Variants of a nanobody against a PapB/FocB family regulator

The target was a PapB/FocB family transcriptional regulator from Escherichia coli, a protein that controls the expression of fimbriae. The binder was a nanobody of 112 residues. Both the structures and the outcomes below were computed: "better" and "worse" reflect predicted interface scores, and no affinity was measured.

Target sequence: MDIQNRNKTYLNLLTSKHSMIYLSRGGVGHDHFWLLTELTSIRSEKMIRALYDYFVSGYLRSEICDMHGVSQSNLSLSIKKIQHTYKIVKALEHLN

Starting nanobody sequence: EVQLVESGGGLVQAGGSLRLSCVASGINFNLYLMAWYRQPPGNERDWVATISRHLTFYADSVKGRFTVSRDNAKNTLYLQMNSLEPEDTATYYCWDIRRWIWGQGTLVTVSS

The two are predicted to dock like this:
């Protein structure tokens, strides 16, 4: 058993193209969304409602920006924060 | 350890109202991330409502009829159910999302 190979596999999960480690728009369950959001620093009620509509309800980014009055850039950054949090959670599962 | 105890269920006529309570014991306080689910007879549990700090979210089937609220001083989560319909018949569960703990449930029966 090789500790270096396990670490390399972990890094590959974090840095390589792992499409399985990705949250689909509208493909996130209610409790899953809330736990991921809790792990981030996102606390703006407007942004949290926007993210819910993206990940849980499945609205398009343009629709969400119109409905909630959030900028495309801020929404995209917040989506990335949720996606990154999910990837870290998945990577941690492999170390346990 | 934390326990959740639901109460307030019962038999009610269609169009009626009920208020469910969920009291947290063992560890007090922060009921900021809580949900209500319901399980109709012979079916899977369905999401009803979530309260996250000051935000509330509802399943489409209950929007405008149900209101989730919280009283942290009493360690109690509430579900106010108005304009009840027979399709609302289910065992209702409170759910502590962060602690991953269910209550034992309270039965609501809505007669036509």
């Amino acid at each position: 058993m090789d500790i270096q190979n396990r670490n390399k596999t972990y890094l590959n999960l974090l840095t390589s193209k792992h499409s399985m480690i990705y949250l689909s728009r509208g493909g996130v369950g209610h409790d899953h969304f809330w736990l991921l959001t809790e792990l981030t620093s996102i606390r703006s009620e407007k942004m949290i409602r926007a993210l819910y509509d993206y990940f849980v309800s499945g609205y398009l980014r343009s629709e969400i920006c119109d409905m909630h009055g959030v900028s495309q850039s801020n929404l995209s950054l917040s989506i990335k924060k949720i996606q990154h949090t999910y990837k870290i959670v998945k990577a941690l599962e492999h170390l346990n | 350890e934390v326990q959740l105890v639901e109460s307030g269920g019962g038999l009610v006529q269609a169009g009626g109202s009920l208020r469910l309570s969920c009291v947290a014991s063992g560890i007090n306080f922060n009921l900021y991330l809580m949900a209500w689910y319901r399980q109709p007879p012979g079916n899977e549990r369905d999401w009803v409502a979530t309260i996250s700090r000051h935000l509330t979210f509802y399943a489409d089937s209950v929007k405008g009829r149900f209101t989730v609220s919280r009283d942290n001083a009493k360690n109690t989560l509430y579900l106010q159910m108005n304009s009840l319909e027979p399709e609302d018949t289910a065992t209702y569960y409170c759910w502590d999302i962060r602690r991953w703990i269910w209550g034992q449930g309270t039965l609501v029966t809505v007669s036509s």

Residues are numbered sequentially along each chain, so the nanobody numbers do not follow an antibody scheme.

In the starting model, the nanobody sat on a mostly helical surface of the target centered on Trp34. Leu33 in the binder's CDR1 and Thr50, Ser52 and Phe57 in its CDR2 all packed against that tryptophan. Phe57 also reached the target's Arg49 and Tyr52, while the binder's Leu55 lay against target residues Glu45, Ile48 and Arg49. On another side, binder residues Tyr37 and Trp95 hydrogen-bonded to the target's Asp31, Trp47 packed on His30, and Ile97 packed on Asp31 and Leu35. One feature looked awkward: the binder's Arg53 lay close to the target's Arg43, placing like charges together. Each variant below was built on the current lead, which at first was this starting design.

The first variant carried p.Leu55Tyr in the binder, which was predicted to weaken binding to the target greatly. Leu55, in CDR2, had packed on the target's Glu45, Ile48 and Arg49. With tyrosine the model did not settle on a reliable pose, so no new contacts could be read. The larger ring may simply have been too big for this spot. The current lead was unchanged.

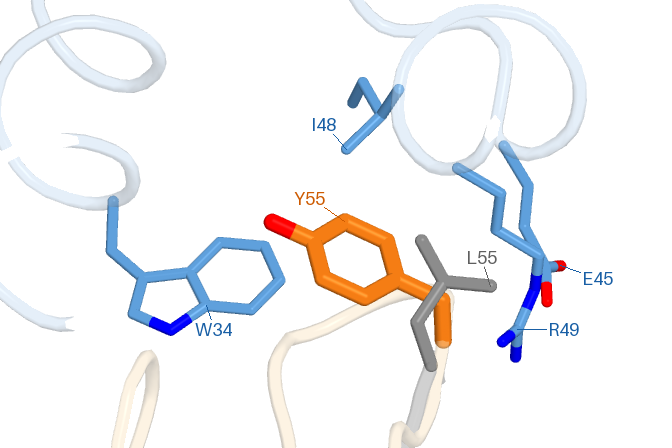
Binder mutation p.Leu55Tyr, with the old side chain in gray, the new one in orange and target residues Trp34, Glu45, Ile48 and Arg49 in blue. Each close-up shows one of several predicted models, with close polar atoms joined by dashes; a bond that most other predictions lack is treated as absent in the text.

Consider p.Phe57Arg, also in CDR2. Relative to the current lead, the predicted affinity was much lower. Phe57 had rested on the target's Trp34, Arg49 and Tyr52, and the arginine variant gave no dependable pose. A likely reason is that a positive charge replaced an aromatic ring beside the target's own Arg49. The lead kept Phe57.

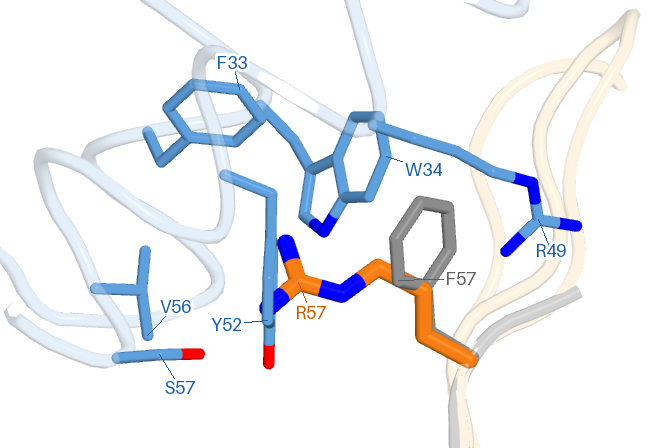
Binder mutation p.Phe57Arg laid onto the earlier design's pose, near target residues Phe33, Trp34, Arg49, Tyr52, Val56 and Ser57.

Relative to the current lead, p.His54Met made the modelled interaction with the target much weaker. His54, in CDR2, had only grazed the target's Glu45, and the methionine variant could not be placed with confidence. Methionine lacks histidine's polar ring, which may matter next to an acidic residue, though so slight a contact hardly accounts for so large a drop. His54 stayed.

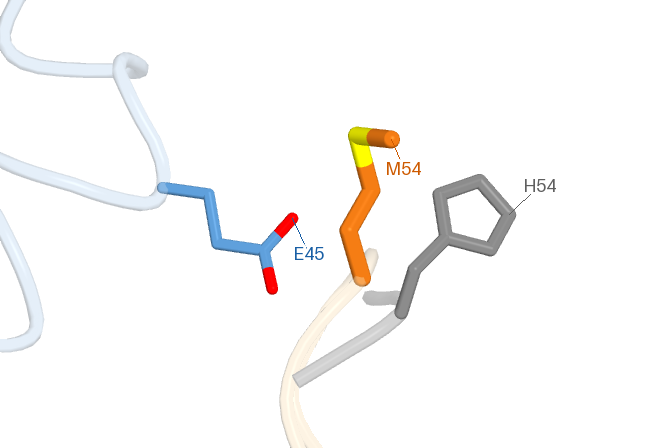
Binder mutation p.His54Met, shown with target residue Glu45.

Relative to the current lead, p.Thr50Val made the nanobody a much poorer binder of the target, by prediction. Thr50 opens the CDR2 contact with the target's Trp34. Valine is close to threonine in size but has no hydroxyl, so the loss of that polar group is a plausible cause. The model offered no trustworthy pose to check this against, and Thr50 was retained.

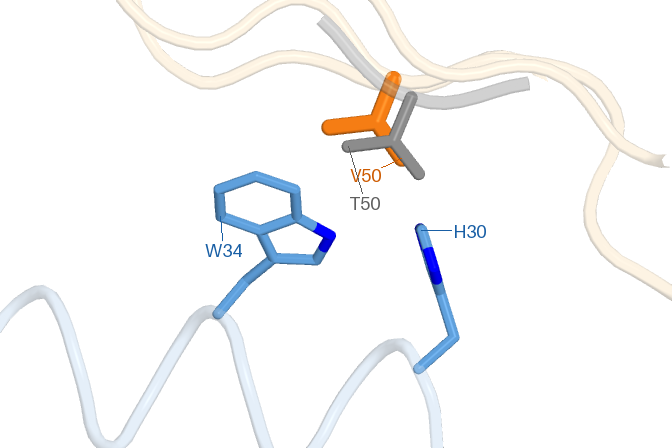
Binder mutation p.Thr50Val, shown with target residues His30 and Trp34.

The next variant carried p.Leu33Trp in CDR1, and it was predicted to weaken binding to the target. Leu33 had packed on the target's Trp34. Tryptophan is also hydrophobic but much bulkier, and may not have fitted the space leucine occupied. Its pose was uncertain, so the lead kept Leu33.

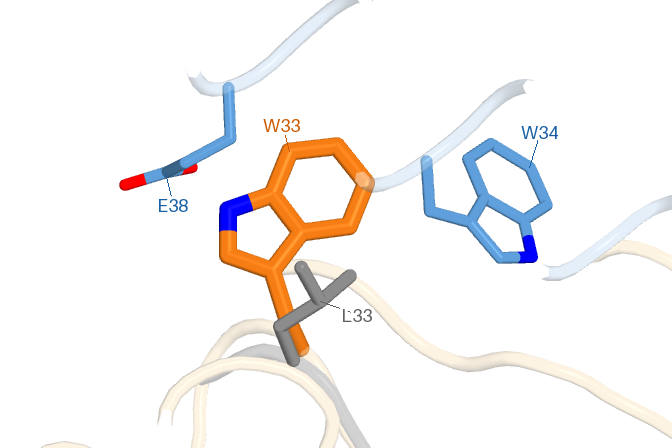
Binder mutation p.Leu33Trp, shown with target residues Trp34 and Glu38.

Consider p.Thr50Pro, at the CDR2 position already tried as valine. Relative to the current lead, the predicted affinity was much lower. Proline, like valine, lacks the hydroxyl, and it also stiffens the backbone. Either change could have disturbed the contact with the target's Trp34, but no reliable pose showed which. Thr50 remained.

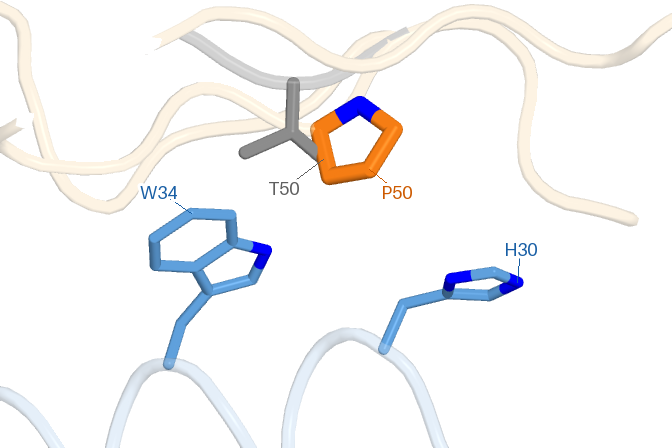
Binder mutation p.Thr50Pro laid onto the earlier design's pose, near target residues His30 and Trp34.

Relative to the current lead, p.Phe57Trp made the predicted interaction with the target weaker. This mutation kept an aromatic side chain at the CDR2 position facing the target's Trp34, Arg49 and Tyr52, but enlarged it. The extra size may have been the difficulty, although the modelled pose was too uncertain to confirm it. Phe57 was kept.

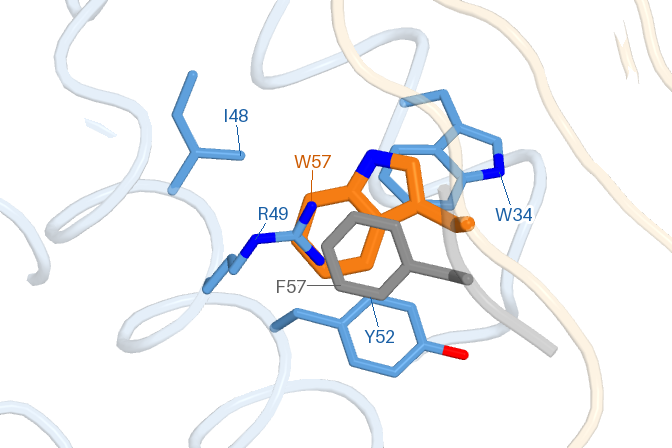
Binder mutation p.Phe57Trp, shown with target residues Trp34, Ile48, Arg49 and Tyr52.

Relative to the current lead, p.Leu55Pro/p.Thr56Ile made the nanobody a much poorer binder of the target, as modelled. In CDR2, Leu55 had packed on the target's Glu45, Ile48 and Arg49, while Thr56 had only brushed Arg49. Proline restricts the backbone and could have upset the loop, but the two mutations came together and gave no confident pose, so neither can be singled out. Neither was carried forward.

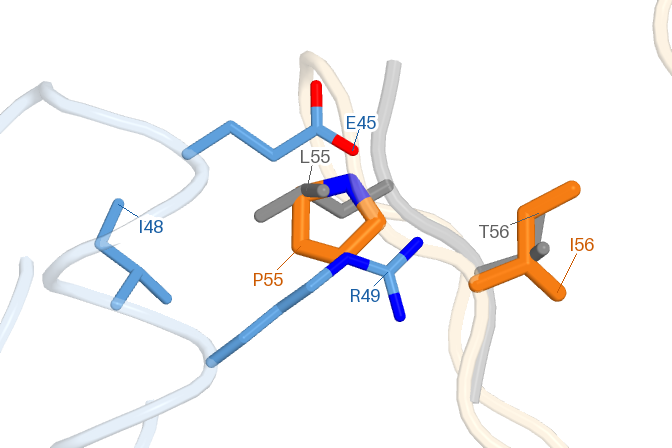
Binder mutations p.Leu55Pro and p.Thr56Ile, shown with target residues Glu45, Ile48 and Arg49.

The variant with p.Phe57Ile in the binder was predicted to weaken binding to the target. Here the pose could be read: Ile57 still packed on the target's Trp34 and Tyr52 but lost Arg49, while the binder's His54 newly packed on Arg43. Isoleucine is hydrophobic but not aromatic, and losing the flat ring probably cost more than the new contact returned. Phe57 stayed in the lead.

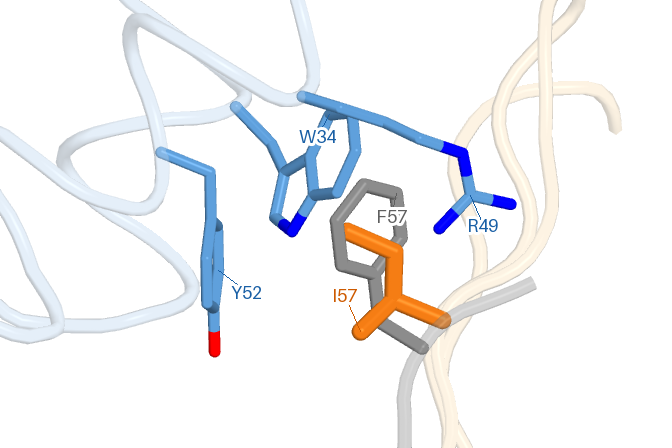
Binder mutation p.Phe57Ile, shown with target residues Trp34, Arg49 and Tyr52.

Consider p.Ser52Ile in CDR2. Relative to the current lead, the predicted affinity was neither raised nor lowered to any clear degree. Ser52 had packed on the target's Trp34, whereas Ile52 only skimmed Trp34 and Glu38. Elsewhere the binder's Thr50 gained a hydrogen bond to Trp34 and Arg53 packed on Arg43, but Leu55 lost Arg49. These gains and losses may roughly have cancelled. Ser52 was kept.

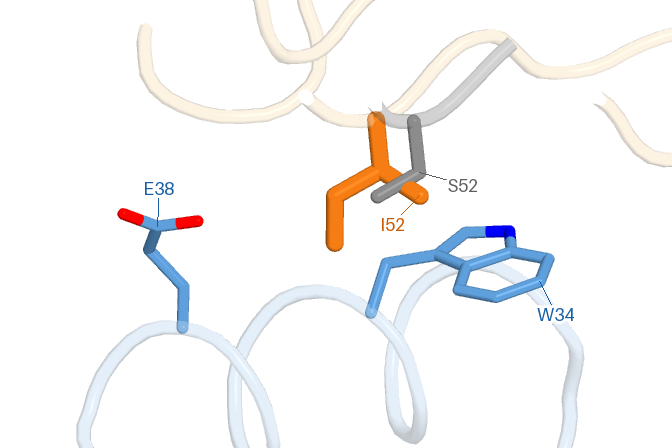
Binder mutation p.Ser52Ile, shown with target residues Trp34 and Glu38.

Relative to the current lead, p.Asn30Ser made the predicted interaction with the target neither clearly stronger nor clearly weaker. Residue 30 lies in CDR1 and had no steady contact with the target before or after the swap. Exchanging one small polar side chain for another away from the interface would be expected to matter little. Asn30 was kept.

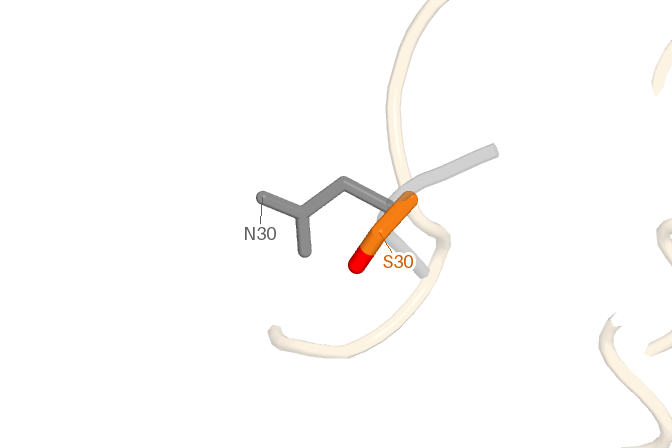
Binder mutation p.Asn30Ser, with no target residue close enough to be drawn.

Relative to the current lead, p.Leu55Ile made the nanobody a better binder of the target, by prediction. Ile55 kept the CDR2 packing on the target's Glu45 and Ile48 but gave up Arg49, while the binder's Arg53 now packed on Arg43. Isoleucine is as greasy as leucine and only differently branched, and these contacts do not clearly explain the gain. Ile55 was carried forward into the new lead.

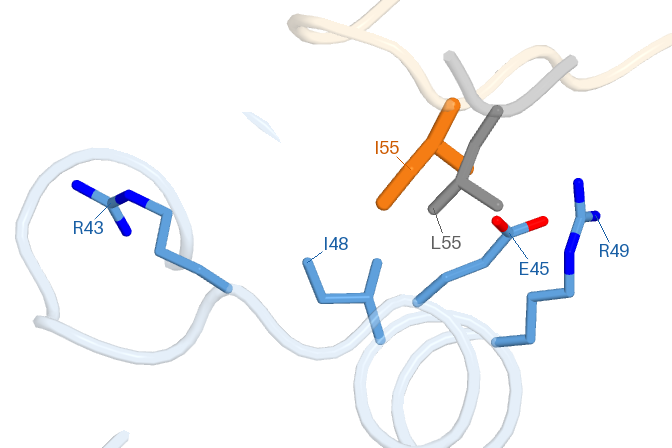
Binder mutation p.Leu55Ile, shown with target residues Arg43, Glu45, Ile48 and Arg49.

The following variant combined p.Ile55Val in CDR2 with p.Arg98His in CDR3, and it was predicted to weaken binding to the target greatly. Val55 kept Glu45 and Ile48 and even added Trp34, and His98 grazed the target's Leu35 and Glu38 just as Arg98 had. Nearby, the binder's His54 took up contact with Arg43, including a hydrogen bond, as Arg53 moved off it. Nothing here explains so large a drop, and the two mutations cannot be separated. The lead kept Ile55 and Arg98.

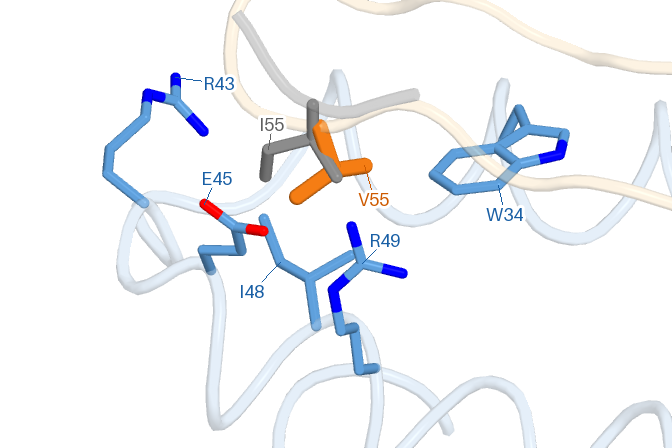
Binder mutation p.Ile55Val, shown with target residues Trp34, Arg43, Glu45, Ile48 and Arg49.

Consider p.Thr50Pro again, now in the lead carrying Ile55. Relative to that lead, the predicted affinity was much lower. The result matched the earlier one in the Leu55 background, and again no firm pose emerged. The loss of threonine's hydroxyl or of backbone freedom beside the target's Trp34 remains the likeliest reading. Thr50 stayed.

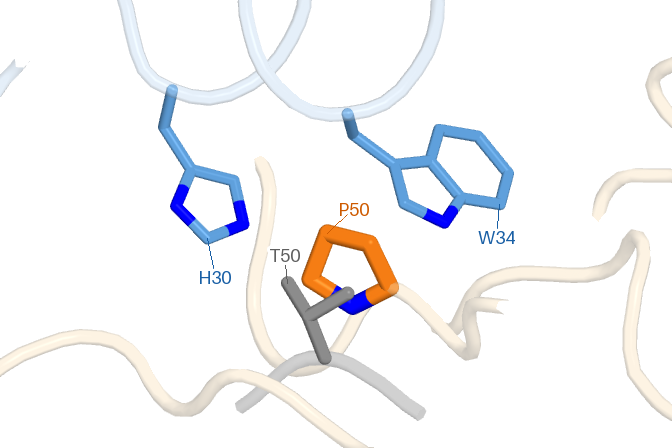
Binder mutation p.Thr50Pro in the Ile55 background, shown with target residues His30 and Trp34.

Relative to the current lead, p.Thr50Tyr made the modelled interaction with the target much weaker. Tyrosine restores a hydroxyl at this CDR2 position but adds a large ring, so size is the probable obstacle beside the target's Trp34. The pose was unreliable, and Thr50 was kept once more.

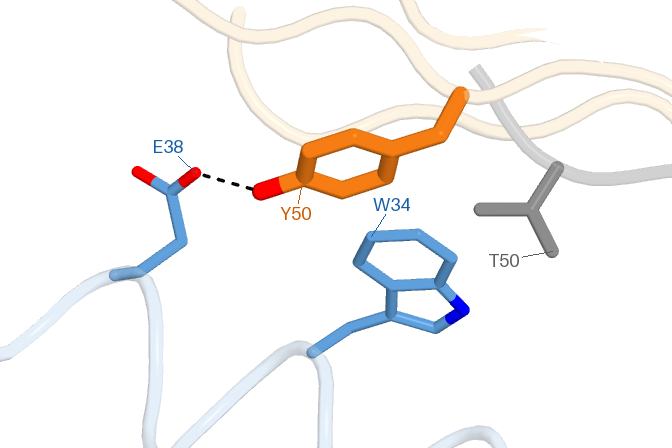
Binder mutation p.Thr50Tyr, shown with target residues Trp34 and Glu38.

Relative to the current lead, p.Ser52Tyr made the nanobody a better binder of the target, as predicted. Ser52 had touched only the target's Trp34. Tyr52 packed on Trp34, Glu38 and Ile48 and also hydrogen-bonded to Glu38. A large aromatic side chain with a hydroxyl can offer both kinds of contact, which probably helped. Tyr52 joined Ile55 in the lead.

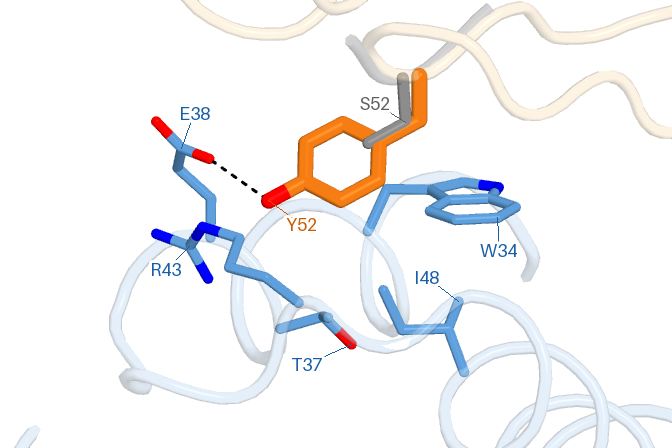
Binder mutation p.Ser52Tyr, shown with target residues Trp34, Thr37, Glu38, Arg43 and Ile48.

The next variant paired p.Ile55Ser with p.Phe57Tyr, both in CDR2, and it was predicted to strengthen binding to the target. Ser55 exchanged the packing on Glu45 and Ile48 for hydrogen bonds to Glu45 from both its side chain and its backbone. Tyr57 kept Phe57's contacts with the target's Trp34, Arg49 and Tyr52. Around them, the binder's Leu33 reached Glu38, Tyr52 shifted from Glu38 to Glu45, His54 gained a backbone hydrogen bond to Glu45, and Arg53 lost a salt bridge with Glu38. The polar serine suits an acidic neighbor, but the credit cannot be divided between the two mutations. Both were carried forward.

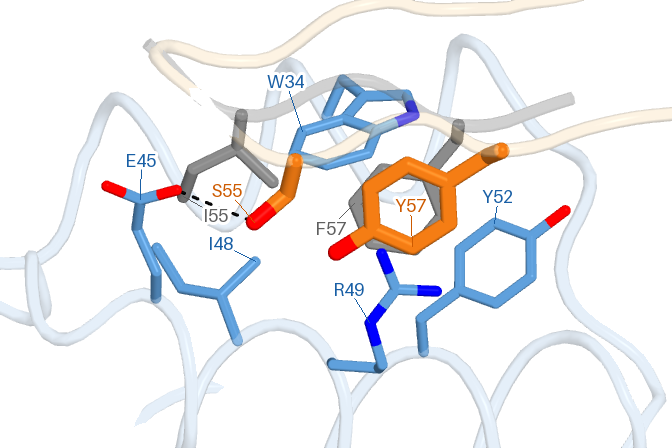
Binder mutations p.Ile55Ser and p.Phe57Tyr, shown with target residues Trp34, Glu45, Ile48, Arg49 and Tyr52.

Consider p.Leu33Lys in CDR1. Relative to the current lead, the predicted affinity was much lower. On paper the lysine did well: it still packed on the target's Trp34, hydrogen-bonded to Thr37 and formed a salt bridge with Glu38. Yet the binder's Trp95 lost its hydrogen bond to Asp31, and Ile97 lost its packing there. Placing a charge where a greasy side chain had sat may have cost more than the new bonds repaid. Leu33 was kept.

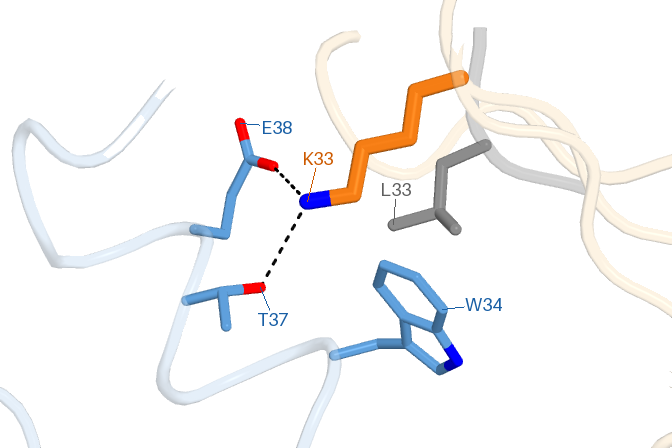
Binder mutation p.Leu33Lys, shown with target residues Trp34, Thr37 and Glu38.

The overall best design was therefore the starting nanobody with p.Ser52Tyr/p.Leu55Ser/p.Phe57Tyr, and it was predicted to bind far better than the start.

Final nanobody sequence: EVQLVESGGGLVQAGGSLRLSCVASGINFNLYLMAWYRQPPGNERDWVATIYRHSTYYADSVKGRFTVSRDNAKNTLYLQMNSLEPEDTATYYCWDIRRWIWGQGTLVTVSS

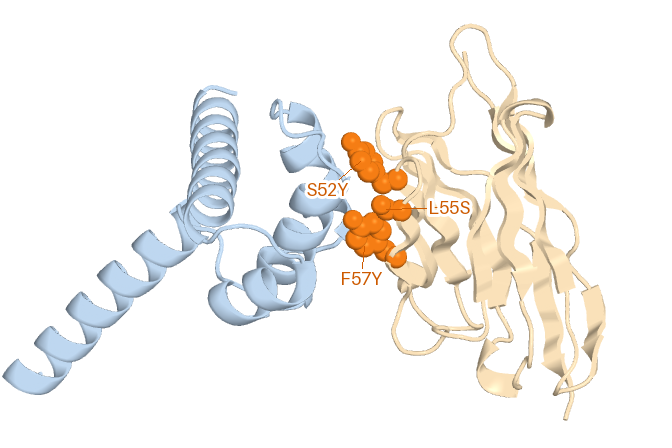
The whole final complex, with the target in pale blue, the binder in pale orange and the side chains that differ from the start as orange spheres.

What this target wants from a binder, as far as the predictions go, is a close fit around its Trp34 and polar partners for its acidic residues. At binder position 33 they favor leucine over bulky tryptophan or charged lysine. At position 50 they favor threonine, small and polar, since valine, proline and tyrosine all fared much worse. Position 52 gained from tyrosine, while isoleucine made little difference. Position 57 favors a single aromatic ring: arginine, isoleucine and tryptophan all lost ground, and tyrosine was accepted, though only tested alongside serine at 55. Position 55 is subtler. Isoleucine improved on leucine and tyrosine did much worse, while serine's apparent benefit, through Glu45, is tied to the change at 57, and the poor results with proline and valine also came in pairs. Histidine at 54 is worth keeping, as methionine did much worse. Tyr37, Trp47, Trp95 and Ile97 hold the side near the target's His30, Asp31 and Leu35, but they were never varied, so their importance is inferred from contacts alone. The predictions advise against oversized side chains at 33 and 50, and against positive charge at 33 and 57. They also caution against counting contacts, since the lysine at 33 added several and still fared much worse.